# Editing a minibinder against the ribonuclease P protein

The target was the protein component of ribonuclease P, the tRNA-processing enzyme, from Thiothrix sp. Its site combined a hydrophobic patch, exposed backbone and many lysines and arginines.

Target sequence: MLSIYTLPKSSRLLTKADFDLVFTDAKSFRDRKYTLLVRKSDQETARIGFILAKKKVRLSVDRNRIRRVVRESFRHWRAELPIVDMIFISQPGLASMPNLKLFPSLDKQWSRIISTMPK

Starting minibinder, 93 residues: QAALFAEAKASAKPMSAAEAVALMKDYLANRRGDGDFVVETDEDGASLLIMSDGTVPLSDRTEAGRDAFDRLVGVAEYVTALRNDDDSVEFDQ

Predicted starting complex, target first:
Amino acid sequence: MLSIYTLPKSSRLLTKADFDLVFTDAKSFRDRKYTLLVRKSDQETARIGFILAKKKVRLSVDRNRIRRVVRESFRHWRAELPIVDMIFISQPGLASMPNLKLFPSLDKQWSRIISTMPK
Amino acid sequence: QAALFAEAKASAKPMSAAEAVALMKDYLANRRGDGDFVVETDEDGASLLIMSDGTVPLSDRTEAGRDAFDRLVGVAEYVTALRNDDDSVEFDQ
């Protein structure tokens, strides 16, 4: 028997209070084109939020594409990740990063998070 | 615009990780608007944080300082997006 789970809306988004805590009490996992801030949490599952500033990712189609890729990658790794709250933050140059490069970059970051912040 | 950025960079001072964390916490607690800071992009694509008093903090050369500065820029972008109510930030309200 197989259950197909979609990523619940509450596990894809963080509250304003959660953003505040992650900013002040998190570990950074950085690529040249983005940063992941990661904080251990007492929730039931890992969660991710986004800061894709318009000055760094000007076109909404690119912001939507980046969120879609990051969410898809996160979904595939979620069972292995520790229970953390995360913020994905754009850096200059992210808008031009193709999916072919973004997916492997994210894979490396998930692996680093798992090894650095075990359950 | 280019002349303004060059002048600001020439007068910039390094900010320690501790200073960046303190400023970040103050901005989050007060949630003040654009009057406190502006995030700009220099000619090389790097982020500049320009404070209301005209100072341009730069990260120090340490790993901790660069990390804290990147977070401070992120907080500035987050506060700006909340104030402008645009799609730069996704969270559950």
């Amino acid at each position: 028997m197989l259950s197909i789970y979609t990523l619940p809306k509450s596990s894809r988004l963080l509250t304003k209070a959660d953003f505040d805590l992650v900013f002040t009490d998190a570990k950074s996992f950085r690529d040249r084109k983005y940063t992941l801030l990661v904080r251990k949490s007492d929730q039931e599952t890992a969660r991710i939020g986004f800061i894709l500033a318009k000055k760094k990712v000007r076109l909404s189609v690119d912001r939507n594409r980046i969120r879609r890729v990051v969410r898809e990658s996160f979904r595939h790794w979620r069972a292995e990740l520790p229970i953390v709250d995360m913020i994905f933050i754009s850096q200059p140059g992210l808008a031009s990063m193709p999916n072919l490069k973004l997916f492997p970059s994210l894979d490396k970051q998930w692996s680093r998070i798992i090894s650095t912040m075990p359950k | 615009q280019a002349a303004l950025f060059a002048e600001a960079k020439a007068s910039a001072k390094p900010m320690s990780a501790a200073e960046a964390v303190a400023l970040m916490k103050d901005y989050l607690a007060n949630r003040r608007g654009d009057g406190d800071f502006v995030v700009e992009t220099d000619e090389d694509g790097a982020s500049l944080l320009i404070m209301s008093d005209g100072t341009v903090p730069l990260s120090d050369r340490t790993e901790a300082g660069r990390d804290a500065f990147d977070r401070l820029v992120g907080v500035a972008e987050y506060v700006t997006a909340l104030r402008n109510d645009d799609d730069s930030v996704e969270f559950d309200q």

The binder's second and third helices covered the patch around target Phe19, Phe23 and Ile51, while its acidic tail ran past target Arg63, Arg67 and Arg71. All structures and binding effects here came from evaluating computer-modelled interfaces, not from measurement.

## Glu40 to Leu, Arg71 to Pro, Glu77 to Phe and Asp92 to Asn

Computed binding went down sharply with these edits, and the mutant could not be placed reliably. Binder Glu40 and Glu77 had formed salt bridges with target Lys55 and Lys56. Losing those pairs may have hurt, as may putting proline in the third helix, but no edit was isolated.

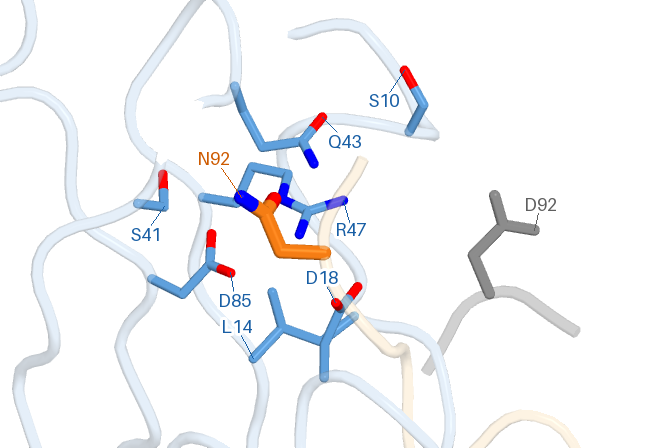
Asp92 to Asn, with the mutant laid onto the earlier pose, shows the old side chain in gray, the new in orange and target residues including Ser10, Leu14 and Asp18 in blue. Here and below, any dashes link polar atoms that lie close in one sampled model; only those that persist from model to model count as bonds in the text.

## Pro57 to Tyr, Val89 to Ile, Glu90 to Asp and Phe91 to Ile

This mutant was a better predicted binder than the start, and all four edits were carried forward. In the tail, the larger Ile89 reached target Ile51 as well as Phe19, while Ile91 kept its predecessor's packing partners. The shorter Asp90 retained only the salt bridge to target Arg71, and Tyr57 made no lasting contact. Elsewhere, binder Tyr78 gained a hydrogen bond to target Asp20. No single edit could be credited.

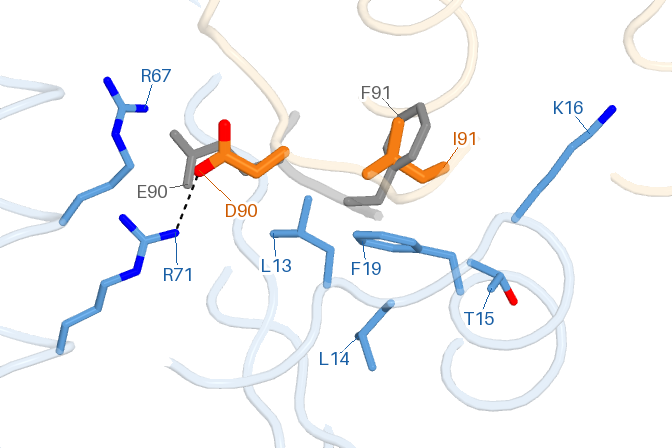
Glu90 to Asp and Phe91 to Ile appear with target Lys16, Phe19, Arg67 and Arg71.

## Tyr78 to Arg

Arginine at this third-helix position was predicted to weaken binding greatly relative to the best design so far. Tyr78 had rested against target Phe19, Phe23 and Ile51 and hydrogen-bonded to Asp20 and the Lys16 backbone. No reliable pose emerged, plausibly because a charged group suited that hydrophobic patch poorly.

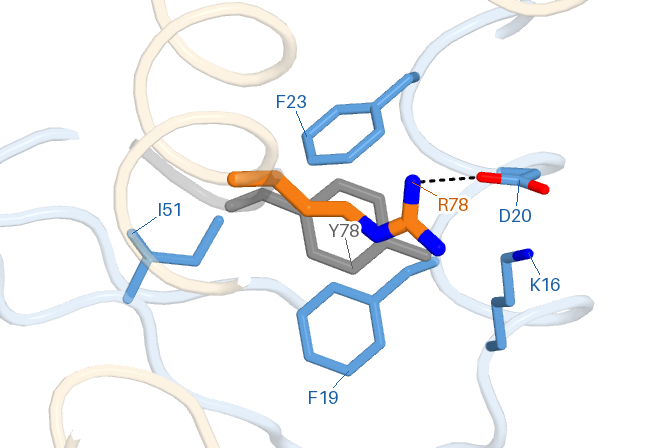
Tyr78 to Arg is shown with target Phe19, Asp20, Phe23 and Ile51.

## Asp86 to Gln

The predicted effect of glutamine at this tail position was negative. Asp86 had lain against target Lys54 and formed a salt bridge with it, whereas neutral Gln86 found no steady partner. The charge had probably helped hold this stretch in place.

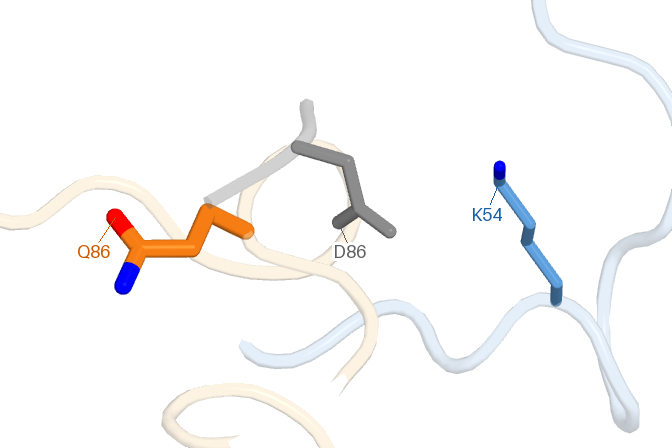
Asp86 to Gln appears beside target Lys54.

## Ser52 to Val, Tyr78 to Phe, Ser88 to Asp and Ile91 to Tyr

Together, these edits lowered computed binding. Phe78 still covered the target's hydrophobic patch but lacked the hydroxyl that had bonded to target Asp20 and Lys16. Asp88 kept the backbone pairing with target Leu52, Tyr91 kept the same neighbours, and Val52 stayed off the interface. The missing hydroxyl was a plausible but unproven cause.

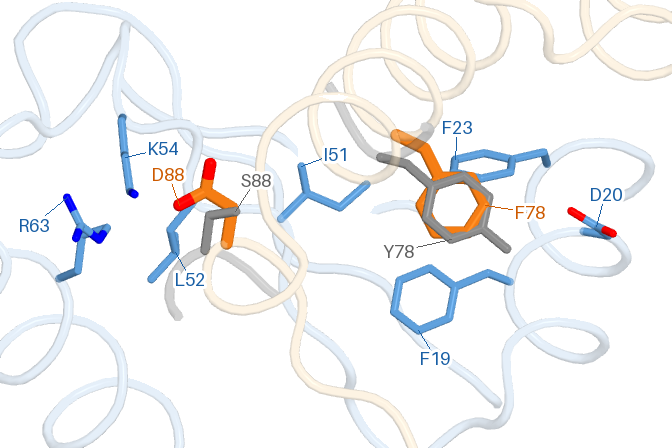
Tyr78 to Phe and Ser88 to Asp appear with target Phe19, Asp20, Phe23 and Leu52.

## Asp70 to Lys

Reversing this third-helix charge gave a much poorer predicted binder. Asp70 had formed a salt bridge with target Arg30, and Lys70 put a positive charge beside that same arginine, suggesting repulsion. Salt bridges from other binder residues to target Lys55 and Arg67 also disappeared.

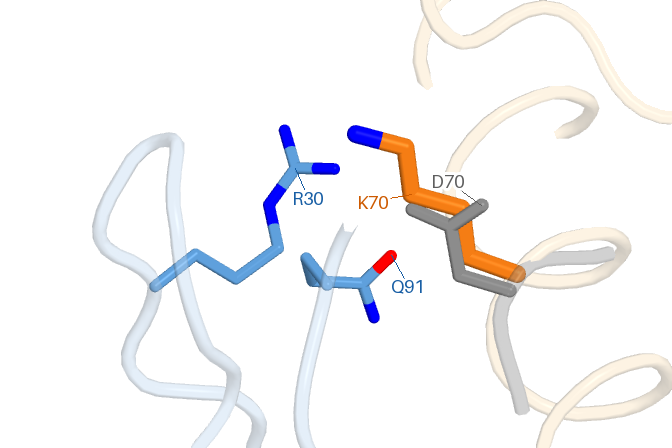
Asp70 to Lys is drawn with target Arg30 and Gln91.

## Asp92 to Tyr

Computed binding went down with tyrosine near the tail's end. Tyr92 still touched target Leu13 and Thr15 and paired with the Leu14 backbone, so local contacts did not explain the drop. Changes elsewhere included loss of the salt bridge between binder Asp87 and target Arg67.

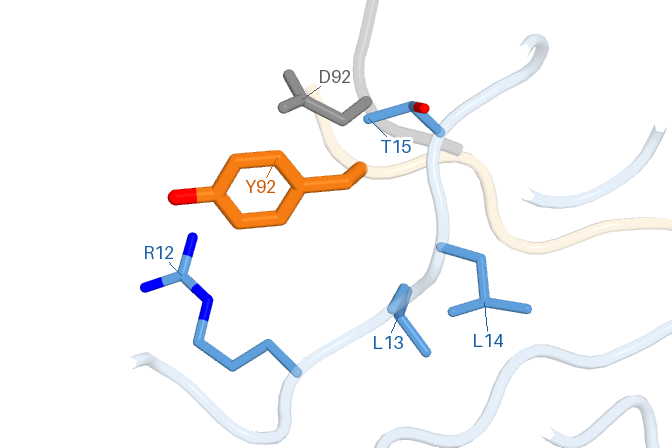
Asp92 to Tyr appears with target Arg12, Leu13, Leu14 and Thr15.

## Asp87 to Ala

Trimming this tail aspartate to alanine was predicted to weaken binding. The backbone hydrogen bond to target Arg67 survived, since it needed no side chain, but the salt bridges to target Arg63 and Arg67 vanished. A carboxylate apparently suited this cluster of positive charges.

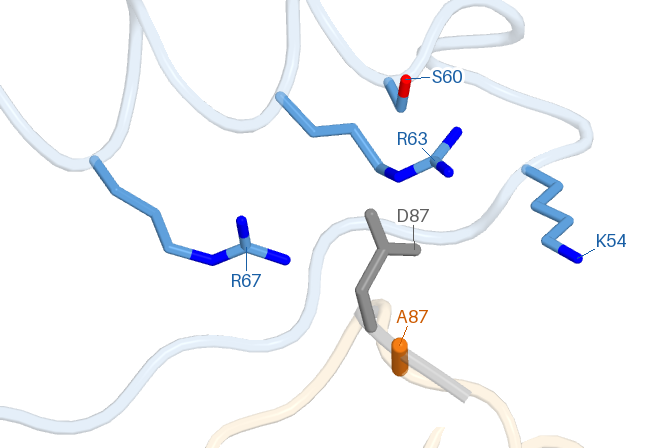
Asp87 to Ala is shown with target Lys54, Ser60, Arg63 and Arg67.

## Arg31 to Lys, Asp67 to Gln, Tyr78 to Asn and Ile89 to Val

The predicted effect was strongly negative, and the mutant's placement was uncertain. Binder Arg31 had paired with target Asp20, and binder Asp67 had hydrogen-bonded to target Ser28. Small, polar Asn78 and shorter Val89 offered less surface to the hydrophobic patch, a likely contributor that could not be separated from the other edits.

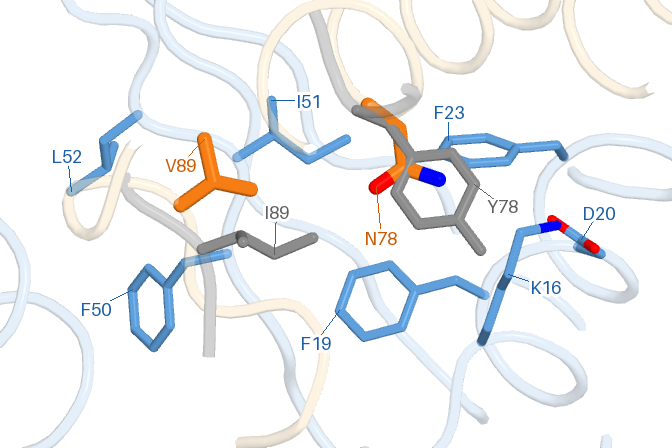
Tyr78 to Asn and Ile89 to Val appear with target Phe19, Phe23 and Ile51.

## Asp70 to Gln

Glutamine at position 70 left computed binding essentially unchanged and was not kept. It exchanged the salt bridge with target Arg30 for a hydrogen bond to target Gln91. Read alongside the lysine mutant, this suggested that the position tolerated a neutral polar group with a new partner, but not a positive charge.

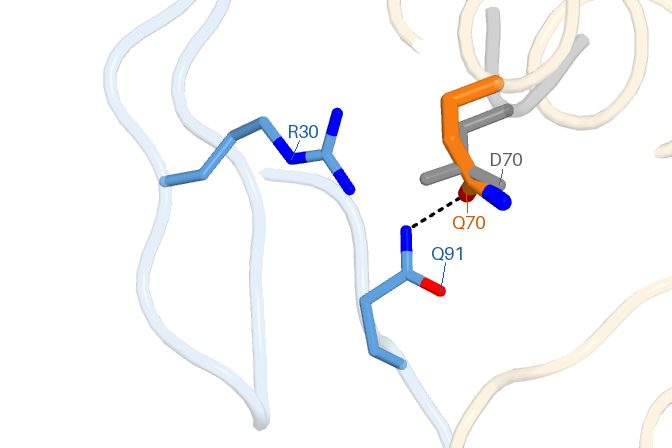
Asp70 to Gln is drawn with target Arg30 and Gln91.

## Arg31 to Ile, Asp70 to Trp, Arg71 to Glu and Asp87 to Val

This combination was a far poorer predicted binder, with no dependable pose. It removed side chains that had formed salt bridges with target Asp20, Arg30, Arg63 and Arg67. It also reversed the charge of binder Arg71, which had hydrogen-bonded to target Ser28 and the Ala26 backbone. These polar losses may have added up.

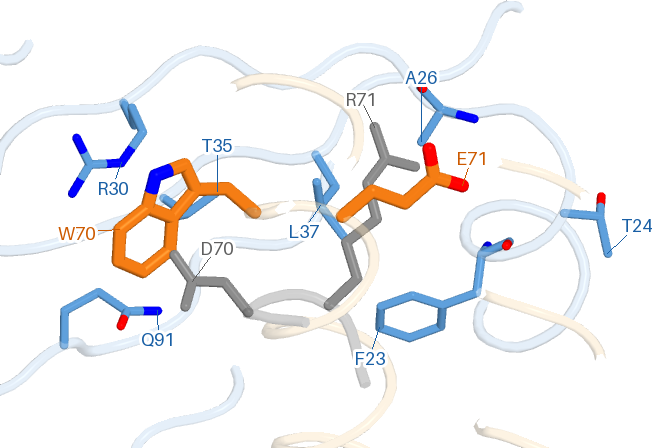
Arg71 to Glu and Asp70 to Trp appear with target Ala26, Arg30 and Leu37.

## Ile89 to Met

Methionine at this tail position lowered computed binding. Ile89 had touched both target Phe19 and Ile51, while Met89 touched only Ile51. Valine had also reached Phe19, so a compact, branched side chain seemed to fit better than a long, flexible one.

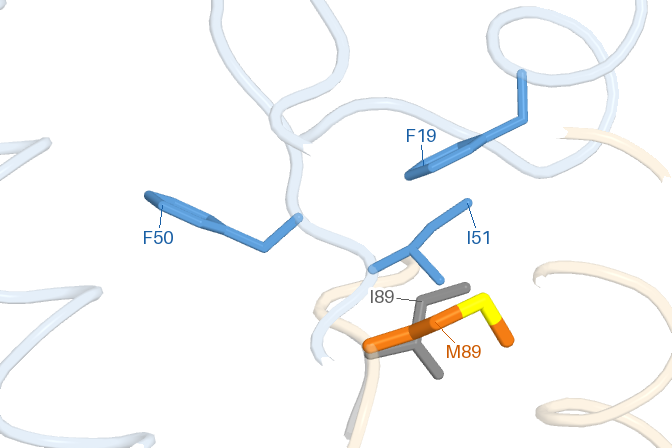
Ile89 to Met is shown with target Phe19, Phe50 and Ile51.

## Met24 to Gln, Arg71 to Glu, Glu77 to Asp and Tyr78 to Asn

These helix edits were predicted to weaken binding severely, and no trustworthy pose remained. Binder Met24 and Tyr78 had both leaned on target Phe23, and their amide replacements probably covered it poorly. The charge reversal at 71, or shortening the acid that had reached target Lys56, could also have contributed.

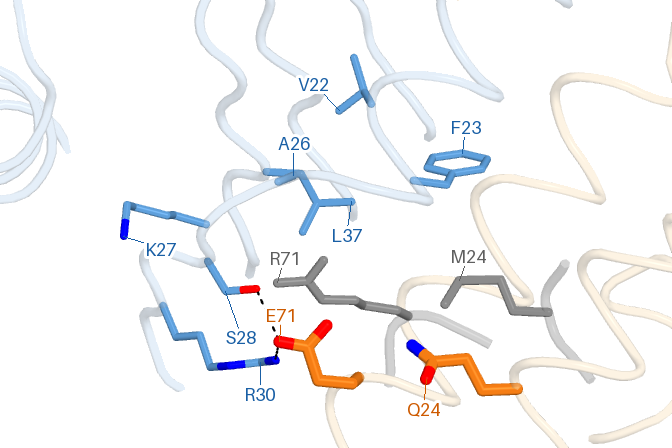
Arg71 to Glu and Met24 to Gln appear with target Phe23, Ala26, Ser28 and Leu37.

## Asp67 to Trp, Arg71 to Ile, Tyr78 to Met and Asp86 to Pro

Computed binding fell steeply for this mutant. Ile71 and Met78 still lay against the target's hydrophobic surface but made none of their predecessors' hydrogen bonds. Trp67 only grazed the target, and Pro86 lost hold of target Lys54. Nonpolar contact apparently could not replace the polar interactions removed together here.

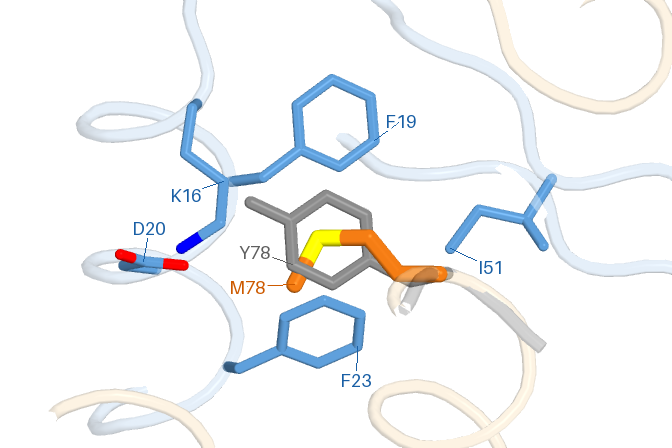
Tyr78 to Met is drawn with target Lys16, Phe19, Asp20 and Phe23.

## Ser16 to Thr, Arg66 to Ala, Thr80 to Ser and Ile91 to Ala

The predicted effect of this set was negative. Binder positions 16 and 80 had no stable target contact before or after, and Ala66 merely brushed target Arg30. Ala91 touched target Leu14 and Phe19 but no longer Thr15 or Lys16, and binder Tyr78 lost its hydrogen bonds. Reduced bulk at 91 was one possible cause.

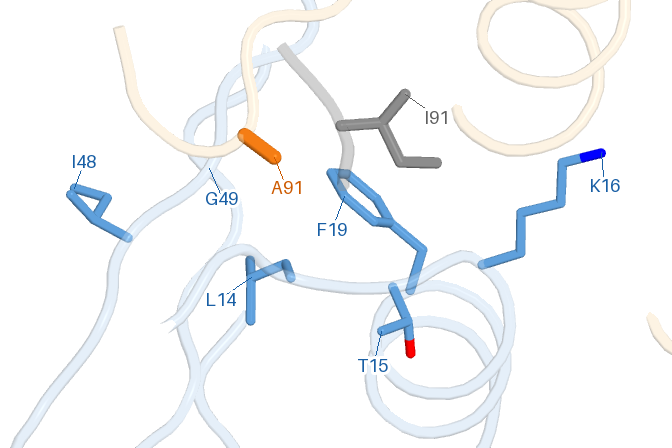
Ile91 to Ala appears with target Leu14, Thr15, Lys16 and Phe19.

## Arg66 to Ala

On its own, alanine at this third-helix position left predicted binding about the same and was not adopted. It removed a positive charge near target Arg30, so any repulsion there had probably been minor. This pointed to the other edits as the source of the previous mutant's decline.

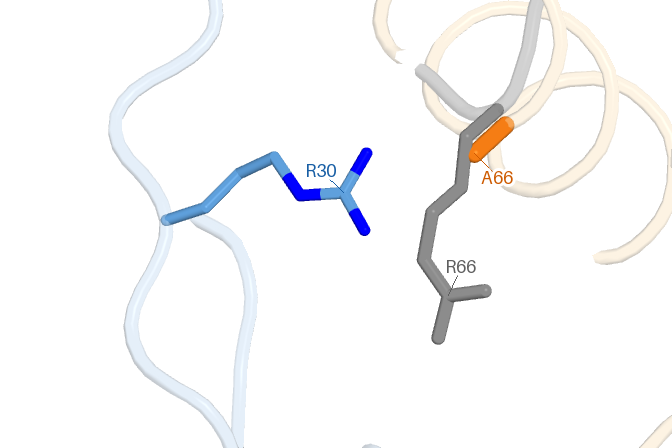
Arg66 to Ala is shown beside target Arg30.

## Val39 to Tyr

Computed binding went up greatly with tyrosine in the second strand, and this mutant became the best design so far. Val39 had bonded to target Lys55 through its backbone, whereas Tyr39 hydrogen-bonded to target Gln91. Binder Arg66, Asp67 and Asp70 gained packing against target Arg30, Lys27 and Ser28, respectively, while losses included the salt bridge from binder Glu40 to target Lys55. The benefit may therefore have come from a resettled interface as well as the new bond.

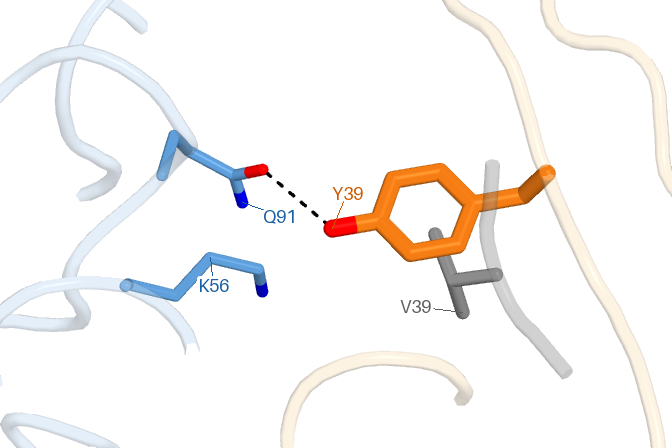
Val39 to Tyr appears with target Lys56 and Gln91, with the old binder laid onto the new pose.

## Gly35 to Phe

Added to the Tyr39 design, this loop edit gave a poorer predicted binder. Neither residue made steady contact with the target, so the contacts offered no clear explanation. The loop may have needed glycine's backbone freedom.

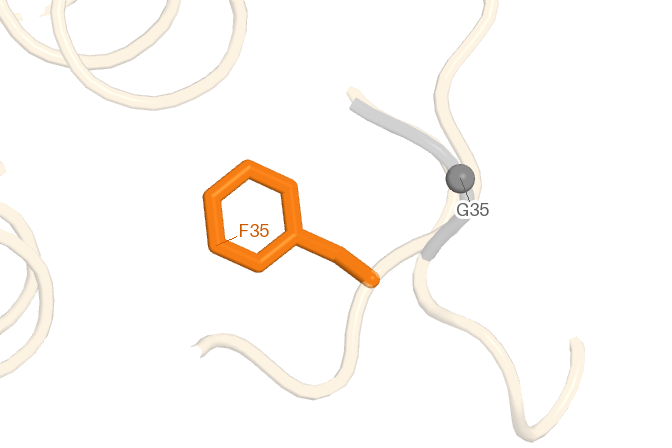
Gly35 to Phe is shown with the old binder laid onto the new pose and no target residue close enough to draw.

## Ile91 to Phe

Restoring the tail's original phenylalanine was predicted to weaken binding greatly. Phe91 kept contact with target Lys16 and Phe19 but lost Thr15, and binder Asp70 and Asp86 lost packing against target Arg30 and Lys54. The rigid ring may have disturbed the wider fit in this design.

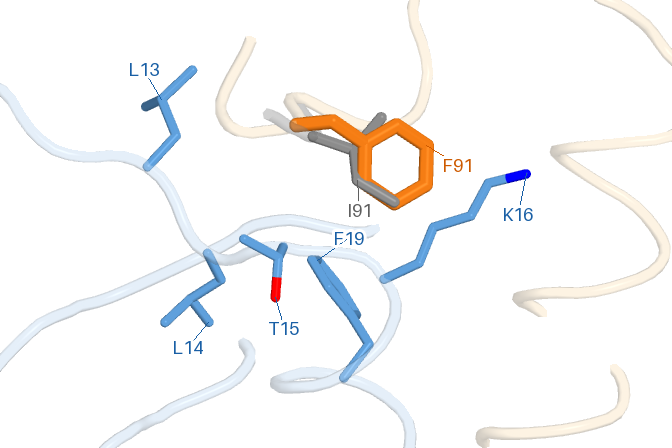
Ile91 to Phe is drawn with target Thr15, Lys16 and Phe19.

## What this target wants from a binder

The best design overall carried Val39 to Tyr, Pro57 to Tyr, Val89 to Ile, Glu90 to Asp and Phe91 to Ile. It was a far better predicted binder than the start, with a confidently modelled interface.

Final sequence: QAALFAEAKASAKPMSAAEAVALMKDYLANRRGDGDFVYETDEDGASLLIMSDGTVYLSDRTEAGRDAFDRLVGVAEYVTALRNDDDSIDIDQ

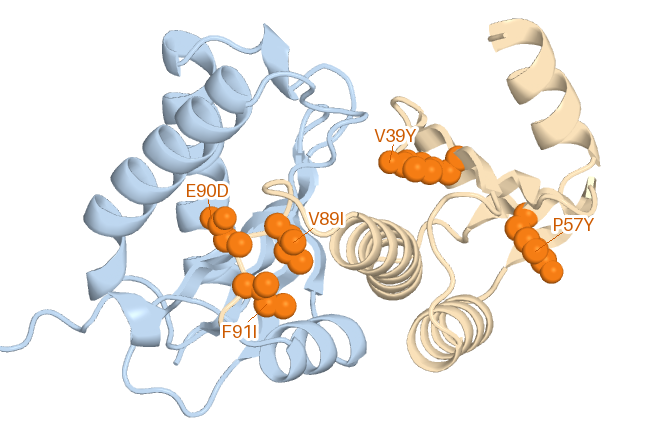
The final complex shows the target in pale blue and the binder in pale orange, with side chains that differ from the start as orange spheres.

The predictions favored well-fitted hydrophobic side chains over target Phe19, Phe23 and Ile51. Binder Tyr78 supplied both a ring for that patch and a hydroxyl for target Asp20, and every mutant replacing it fared worse, although only arginine was tested alone. Isoleucine suited binder positions 89 and 91, while Tyr39, reaching target Gln91, gave the only gain traceable to one edit.

Around that core, the predictions favored acids at binder positions 86 and 87, facing target Lys54, Arg63 and Arg67, and aspartate over tyrosine at 92. The tail's backbone paired with target Leu14, Phe50 and Leu52. Binder position 70 accepted aspartate or glutamine, and binder Arg71 seemed worth keeping, though it was only changed in combinations.

The edits to avoid, by these predictions, were a positive charge at binder position 70 or 78, removal of the tail's acids, methionine at 89, and phenylalanine at 35 or 91.